A protein surface that mixes nonpolar and charged side chains poses a double problem: a binder has to cover the nonpolar groups without stripping water from charges it cannot pair. The site considered here, on NADH-quinone oxidoreductase subunit C from an Armatimonadota bacterium, is such a surface, made of helices and adjoining loops. The binder is a 119-residue nanobody, numbered sequentially rather than by an antibody scheme. All structures and outcomes are computed predictions of the interface, not measurements.

Target sequence: MDVSETQAEKCVAVEKVRECFPEYFRDASTFRGEQTLVIAREGLLPVLQLLRDDPHLRFDFLADLTAVDFLPREPRFDIVYHLKSLSRNVRLRVKVGVPEEDAVIESAVALWPGAEWLEREVFDLFGICFRNHPDLRRILLPDEWEGHPLRKDFPMGKVAVSFTKTRAL

Starting nanobody: QVQLVESGGGLVQAGGSLRLSCGASGTTFIPNFMGWYRQASGKQRELVASITDEGIISYADSVKGRFTISRDNAKNTVYLQMNSLKPEDTAVYYCKALLFLRRDTNVYWGQGTQVTVSS

In silico complex, binder last:
Amino acid sequence: MDVSETQAEKCVAVEKVRECFPEYFRDASTFRGEQTLVIAREGLLPVLQLLRDDPHLRFDFLADLTAVDFLPREPRFDIVYHLKSLSRNVRLRVKVGVPEEDAVIESAVALWPGAEWLEREVFDLFGICFRNHPDLRRILLPDEWEGHPLRKDFPMGKVAVSFTKTRAL
Amino acid sequence: QVQLVESGGGLVQAGGSLRLSCGASGTTFIPNFMGWYRQASGKQRELVASITDEGIISYADSVKGRFTISRDNAKNTVYLQMNSLKPEDTAVYYCKALLFLRRDTNVYWGQGTQVTVSS
Repeated sequence: MDVSETQAEKCVAVEKVRECFPEYFRDASTFRGEQTLVIAREGLLPVLQLLRDDPHLRFDFLADLTAVDFLPREPRFDIVYHLKSLSRNVRLRVKVGVPEEDAVIESAVALWPGAEWLEREVFDLFGICFRNHPDLRRILLPDEWEGHPLRKDFPMGKVAVSFTKTRAL
Repeated sequence: QVQLVESGGGLVQAGGSLRLSCGASGTTFIPNFMGWYRQASGKQRELVASITDEGIISYADSVKGRFTISRDNAKNTVYLQMNSLKPEDTAVYYCKALLFLRRDTNVYWGQGTQVTVSS
């Protein structure tokens, strides 16, 4: 257990979150040079703002926002924020667990406008709602579509036609 | 020296209201984050409400619709308007501030103000 702390490079972002928001810190890991930070859903916006605005961090670019369904895990979903500091050329993955029975999380659009479309995609495919999103509606699937096809318990017989995100504007 | 001083706590009957204030002194910088936390006896401290210098507001689910956070940057003060108070809101309420200064981000806590809601 202590071996990882004595042999791993300290991550400035992880240390800053531990210092400023220990109440929301859950875990941190490094795999093949990629840093991952796990935080409580309740601390999402304060922690993300710290990561974006702290003078030593400056994660000013949201490169991607995705979700993973870990059924039967509790909480069932991870929301995954792929952040980058452009000036420091450093990446950070932030994961937040979201339970199935209350599949809601705050929108990050106030911090990065680019979150708007990414959050609509997650909503469309997983049924995870983003509070305070300016226009949370389906973007990939037709409005009439029932269910969320990237959920692990989505009925297998319902997928007759699949439209993917390869359709560009 | 930056100091946070809470005020406005006290004893109130269920259904009543209180307004907490937290003034930041010893700095001319506007805190980038200000939050109200509470700690009931025997429990861990929890976030109640927060507001950033960009106006991003968050509430704990247990207080949504009853509590309102606001700030007055001219006075370097954050407020928590607490309405429809319940006995489970009884706790010591703490103010927290983060300042993103040029050399580092500094964390400050107030000493707390007691809120007691009688049934």

Each mutant is made from, and compared with, the best design so far, called the baseline.

## Mutant 1: I56L

Binder I56, in CDR2, rests against target L45. The I56L variant shows unchanged predicted binding, and the baseline stays as it is. Leucine meets target A110 and L111 instead of L45, so the isomer appears to trade one nonpolar contact for another of similar worth.

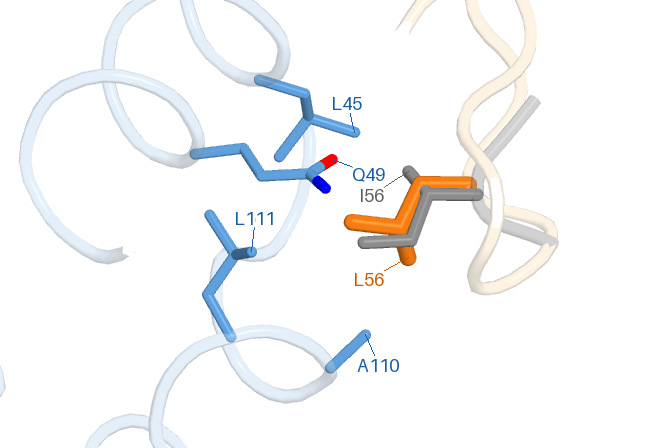
I56L beside target L45, Q49, A110 and L111, with the old side chain in gray, the new one in orange and target residues in blue. Dashes in these pictures mark polar contacts in a single prediction; the discussion ignores those that don't recur across predictions.

## Mutant 2: E54L/R103Q

Binder E54, in CDR2, forms a salt bridge with target R52 but also lies near the like charge of target D53. Binder R103, in CDR3, makes a backbone hydrogen bond to target H56. For the E54L/R103Q variant, the predicted strength of binding grows, and both mutations enter the baseline.

L54 lies against target Q49, while Q103 only grazes H56. Relief of repulsion and added nonpolar contact may outweigh the lost salt bridge, but this mutant alone cannot apportion the credit.

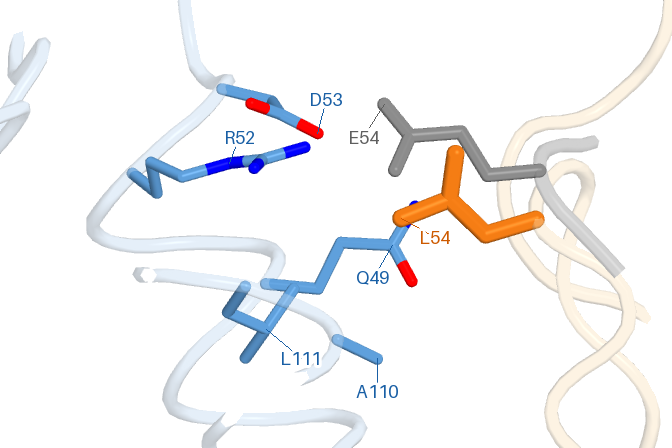
E54L with target Q49, R52, D53, A110 and L111.

## Mutant 3: L54N

Binder L54, which leans on target Q49, becomes a polar residue of similar size. As a result of L54N, predicted affinity is lost, and leucine is kept. Asparagine finds a hydrogen bond to target D53, but the contact with Q49 goes, as does the hydrogen bond from binder T52 to Q49. A bond that water could equally supply is probably poor payment for these losses.

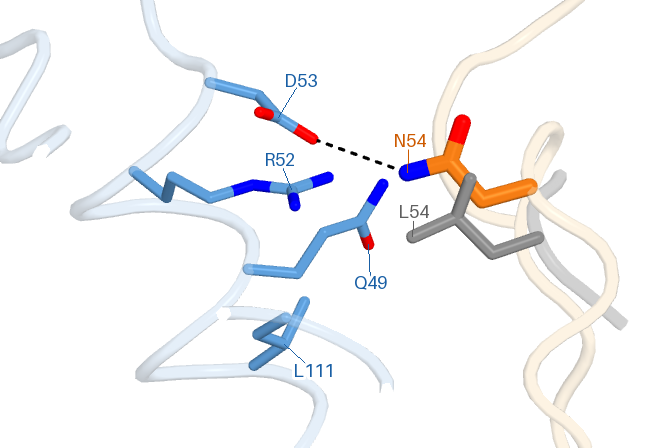
L54N with target Q49, R52, D53 and L111.

## Mutant 4: K96Y

Binder K96, in CDR3, forms a salt bridge with target E23 and a hydrogen bond to the backbone of target C20. The computed effect of K96Y on binding is strongly unfavorable, so lysine stays. Tyrosine preserves the bond to C20 but cannot replace the salt bridge. The positive charge is the likely missing ingredient, although the bulk of the ring may add to the cost.

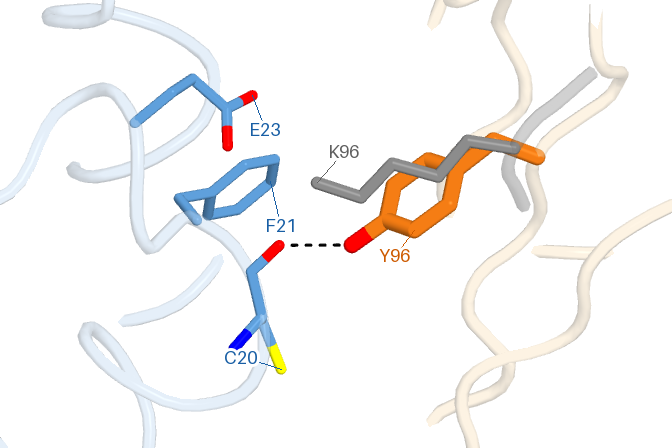
K96Y with target C20, F21 and E23.

## Mutant 5: F33E

Binder F33, in CDR1, sits against target F21 and P46. F33E is predicted to be highly unfavorable for binding and is discarded. Glutamate makes only glancing contact with either residue. The mutation removes a broad nonpolar face and puts a carboxylate beside groups that cannot compensate for its lost hydration, which plausibly explains the size of the drop.

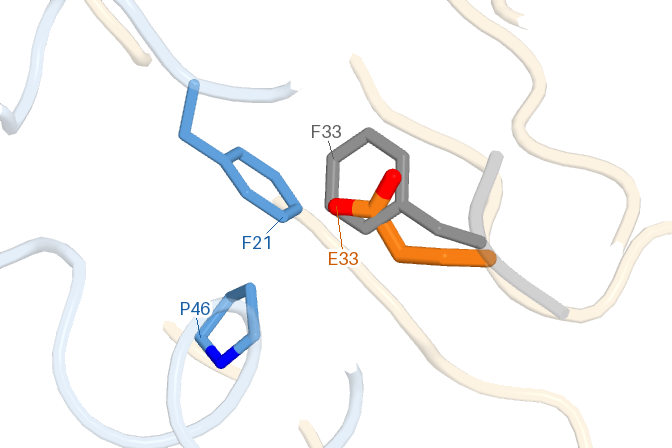
F33E with target F21 and P46.

## Mutant 6: F33I

The same binder phenylalanine, spanning target F21 and P46, is now replaced by an aliphatic residue. The prediction for F33I is an impairment, and F33 remains. Isoleucine holds P46 but loses F21, and elsewhere binder D61 comes near the like charge of target D102. Nonpolar character alone seems insufficient at position 33.

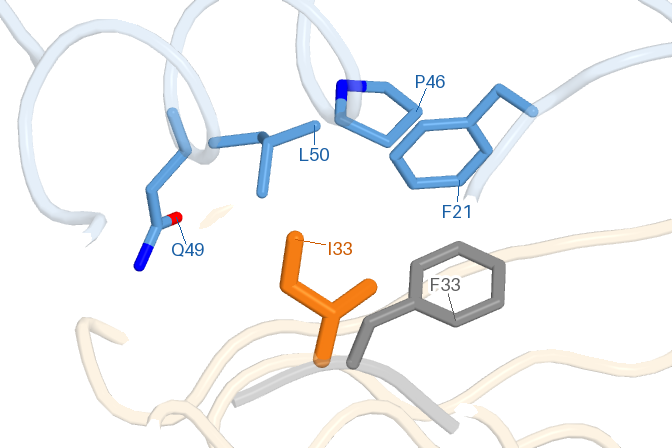
F33I with target F21, P46, Q49 and L50.

## Mutant 7: I56F

In the current baseline, binder I56 touches target L45 and L111. The I56F variant shows improved predicted binding and becomes the baseline. The ring reaches target L45, A110 and L111 together, a patch that isoleucine and leucine each cover only in part. Fuller coverage is the likely source of the gain. Elsewhere, binder D104 moves away from the like charge of target E19, and binder T105 loses contact with target C20.

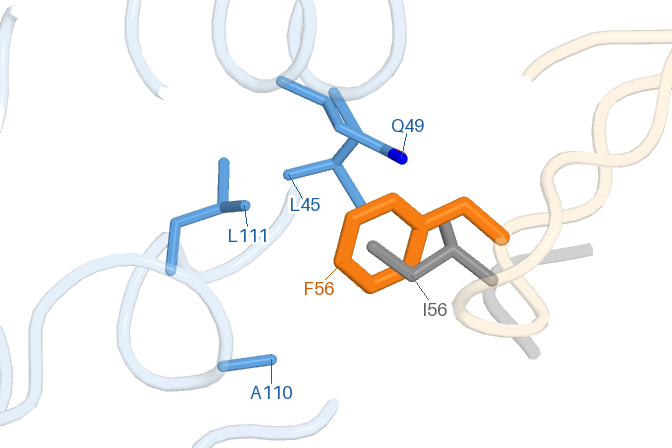
I56F with target L45, Q49, A110 and L111.

## Mutant 8: V107I

Binder V107, in CDR3, lies against target C20. For the V107I variant, the modelled strength of binding persists, and valine is retained. Isoleucine adds contact with target E19, but a little more hydrocarbon beside a charged residue apparently buys nothing.

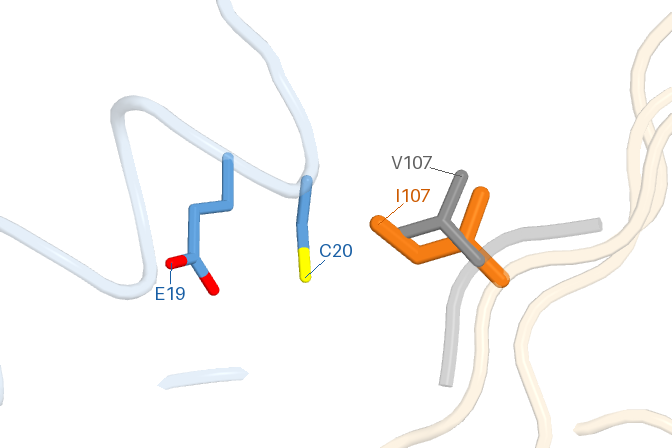
V107I with target E19 and C20.

## Mutant 9: L54M

Binder L54, still against target Q49, is exchanged for a longer, more flexible nonpolar residue. With L54M, predicted affinity is neither gained nor lost, and the baseline stands. Methionine keeps Q49 and extends to target A110 and L111. Binder F56 already covers those residues, which may be why the extra reach goes unrewarded. Both nonpolar residues at position 54 fare better than asparagine is likely to here.

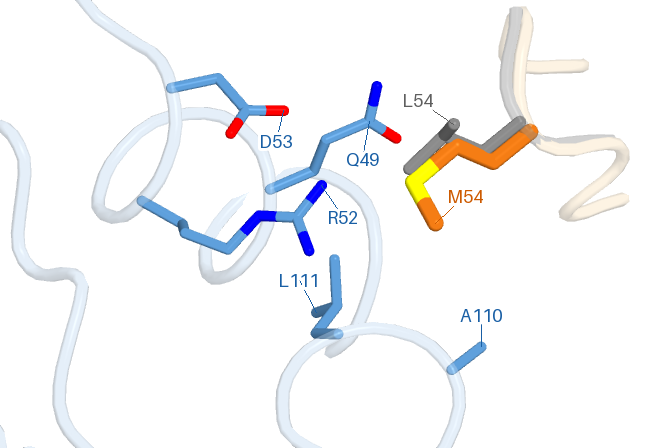
L54M with target Q49, R52, D53, A110 and L111.

## Mutant 10: F33I with F56 present

Binder F33 again starts against target F21 and P46, this time in a baseline carrying F56. The computed verdict on F33I is unfavorable, and it is not adopted. Here isoleucine touches both F21 and P46, while binder S58 gains a hydrogen bond to the backbone of target E42 and binder T105 meets target L50. These contacts do not explain the decline. Its recurrence suggests that the flat aromatic ring fits in a way a branched chain does not.

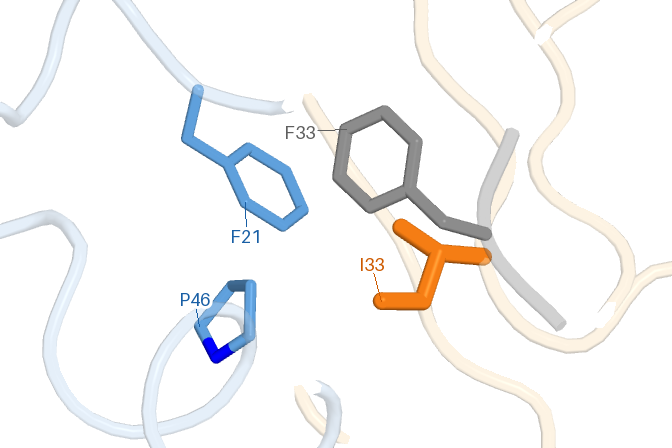
F33I with target F21 and P46.

## Mutant 11: L98S/T105K

In CDR3, binder L98 covers target C20 and F21, and binder T105 hydrogen-bonds to target D54. L98S/T105K is predicted to be very unfavorable for binding, and neither mutation is kept.

Serine scarcely reaches C20, lysine finds no stable partner, and the salt bridge between binder D104 and target K16 disappears. Uncovering the nonpolar surface around F21 is a plausible cause, but it cannot be separated from the effect of T105K.

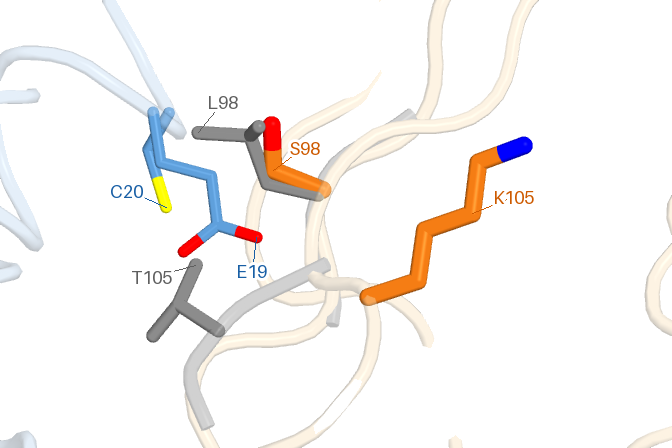
L98S/T105K with target E19 and C20, the old binder overlaid on the new pose.

## Mutant 12: S58V

Binder S58, in CDR2, only brushes target Y24 and E42. The modelled result of S58V is an improvement, and valine joins the baseline. It settles against target P46, although framework residue L47 of the binder loses contact with target Y24. Replacing a little-used hydroxyl with a compact nonpolar group probably extends the cover that binder F33 gives the proline.

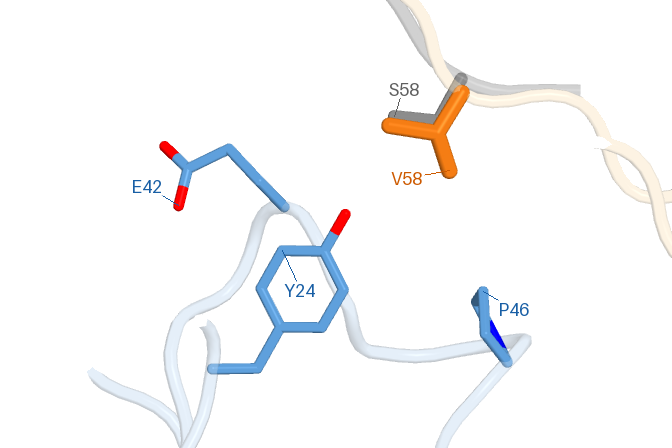
S58V with target Y24, E42 and P46.

## Mutant 13: R102K/D104N

Binder R102 makes a backbone hydrogen bond to target H56, and binder D104 is now only loosely in touch with target K16. The R102K/D104N variant shows essentially unchanged predicted binding and is not carried forward. K102 preserves the backbone bond, and N104 hydrogen-bonds to K16. Both are conservative changes to polar residues, and together they appear to matter little.

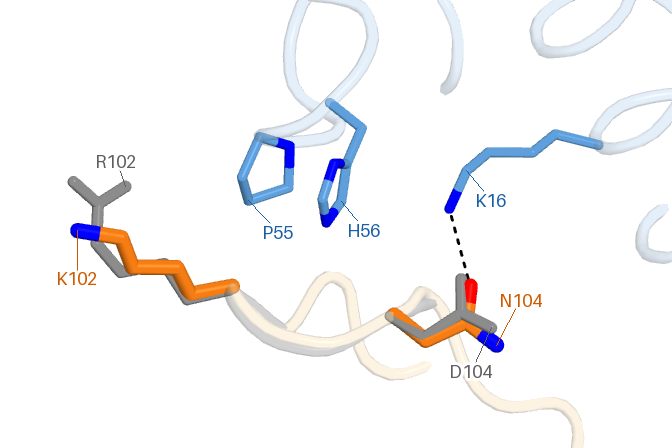
R102K/D104N with target K16, P55 and H56.

## Mutant 14: Q103R

Binder Q103, in faint contact with target H56, reverts to the starting arginine. For Q103R, the computed strength of binding holds steady, so glutamine stays. Arginine is just as marginal against H56. This indifference points to E54L as the useful half of the earlier E54L/R103Q pair, though the background has since changed.

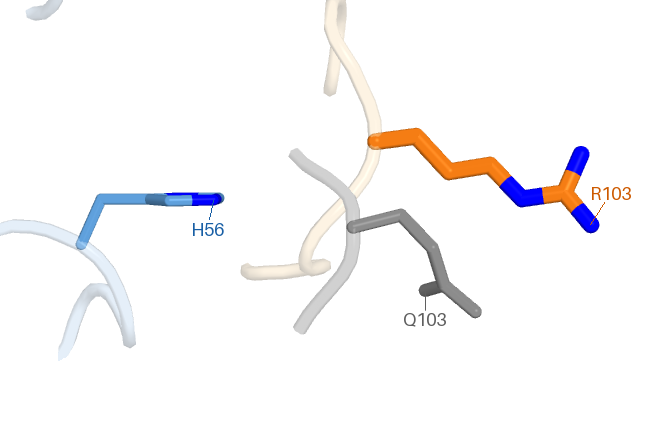
Q103R with target H56.

## Mutant 15: F100M

Binder F100, in CDR3, lies across target Q49, L50, D53 and D54. As a result of F100M, predicted affinity neither rises nor falls, and phenylalanine is retained. Methionine keeps L50 and D53. Binder T105 gains a backbone hydrogen bond to target K16, while binder R102 loses its bond to target H56. A sizeable nonpolar group over L50 seems to suffice, aromatic or not.

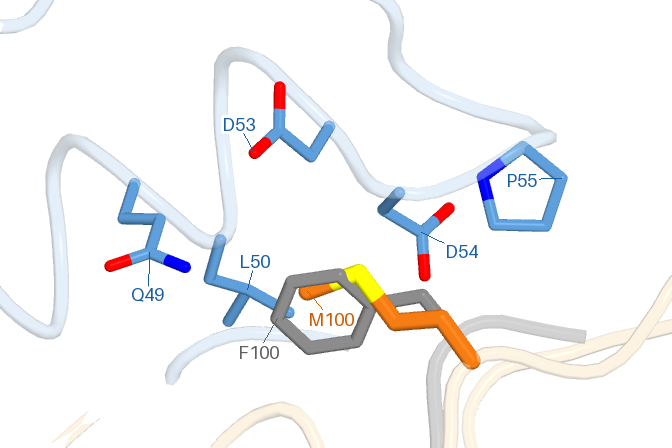
F100M with target Q49, L50, D53, D54 and P55.

## Mutant 16: L101G

Binder L101 skims target P55 and H56. The predicted effect of L101G is neutral, leaving the baseline unchanged. Glycine remains in slight contact with P55, and neighboring binder F100 lets go of target Q49. Since the whole side chain can be removed without evident cost, it probably contributes little to the interface.

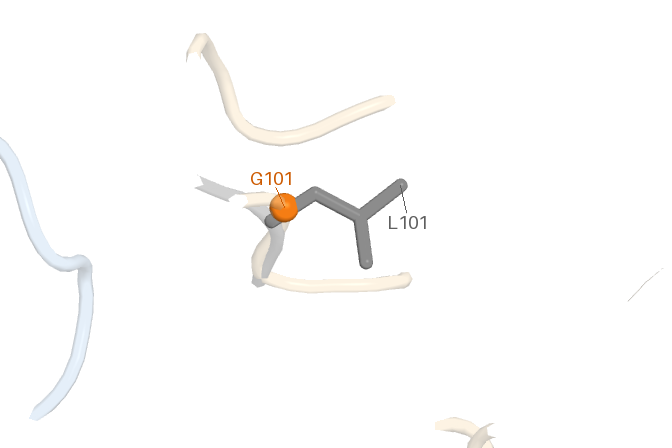
L101G, with no target residue close enough to be drawn.

## What the site asks of a binder

The best design is mutant 12, which carries E54L/I56F/S58V/R103Q. It is predicted to bind far better than the starting nanobody, and its interface is modelled with confidence.

Final nanobody: QVQLVESGGGLVQAGGSLRLSCGASGTTFIPNFMGWYRQASGKQRELVASITDLGFIVYADSVKGRFTISRDNAKNTVYLQMNSLKPEDTAVYYCKALLFLRQDTNVYWGQGTQVTVSS

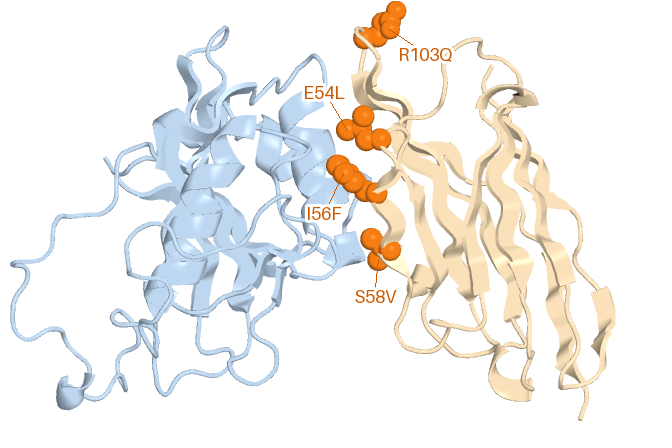
The whole final complex, with the target in pale blue, the binder in pale orange and side chains that differ from the start as orange spheres.

The predictions favor broad nonpolar cover, anchored by a well-placed charge. On the binder, that means an aromatic F33 over target F21 and P46, an aromatic F56 across target L45, A110 and L111, and a compact V58 beside target P46. Position 54 is best served by leucine or methionine against target Q49, and position 100 accepts phenylalanine or methionine over target L50. Binder L98, on target C20 and F21, is worth keeping, though it is never mutated alone.

Among polar contacts, the predictions most clearly favor binder K96 paired with target E23. The hydrogen bonds from binder Y37 to target E23, and from binder T52 and D53 to target Q49, are present in both the starting and final models but are not tested directly. Binder positions 101 to 104 and 107 tolerate the changes tried.

The changes to avoid are a charge or a smaller aliphatic residue at binder position 33, loss of the positive charge at 96, a polar residue at 54, and the L98S/T105K combination. An added hydrogen bond or a longer reach does not by itself raise predicted affinity; the gains go with side chains that fit the target's nonpolar surface more fully.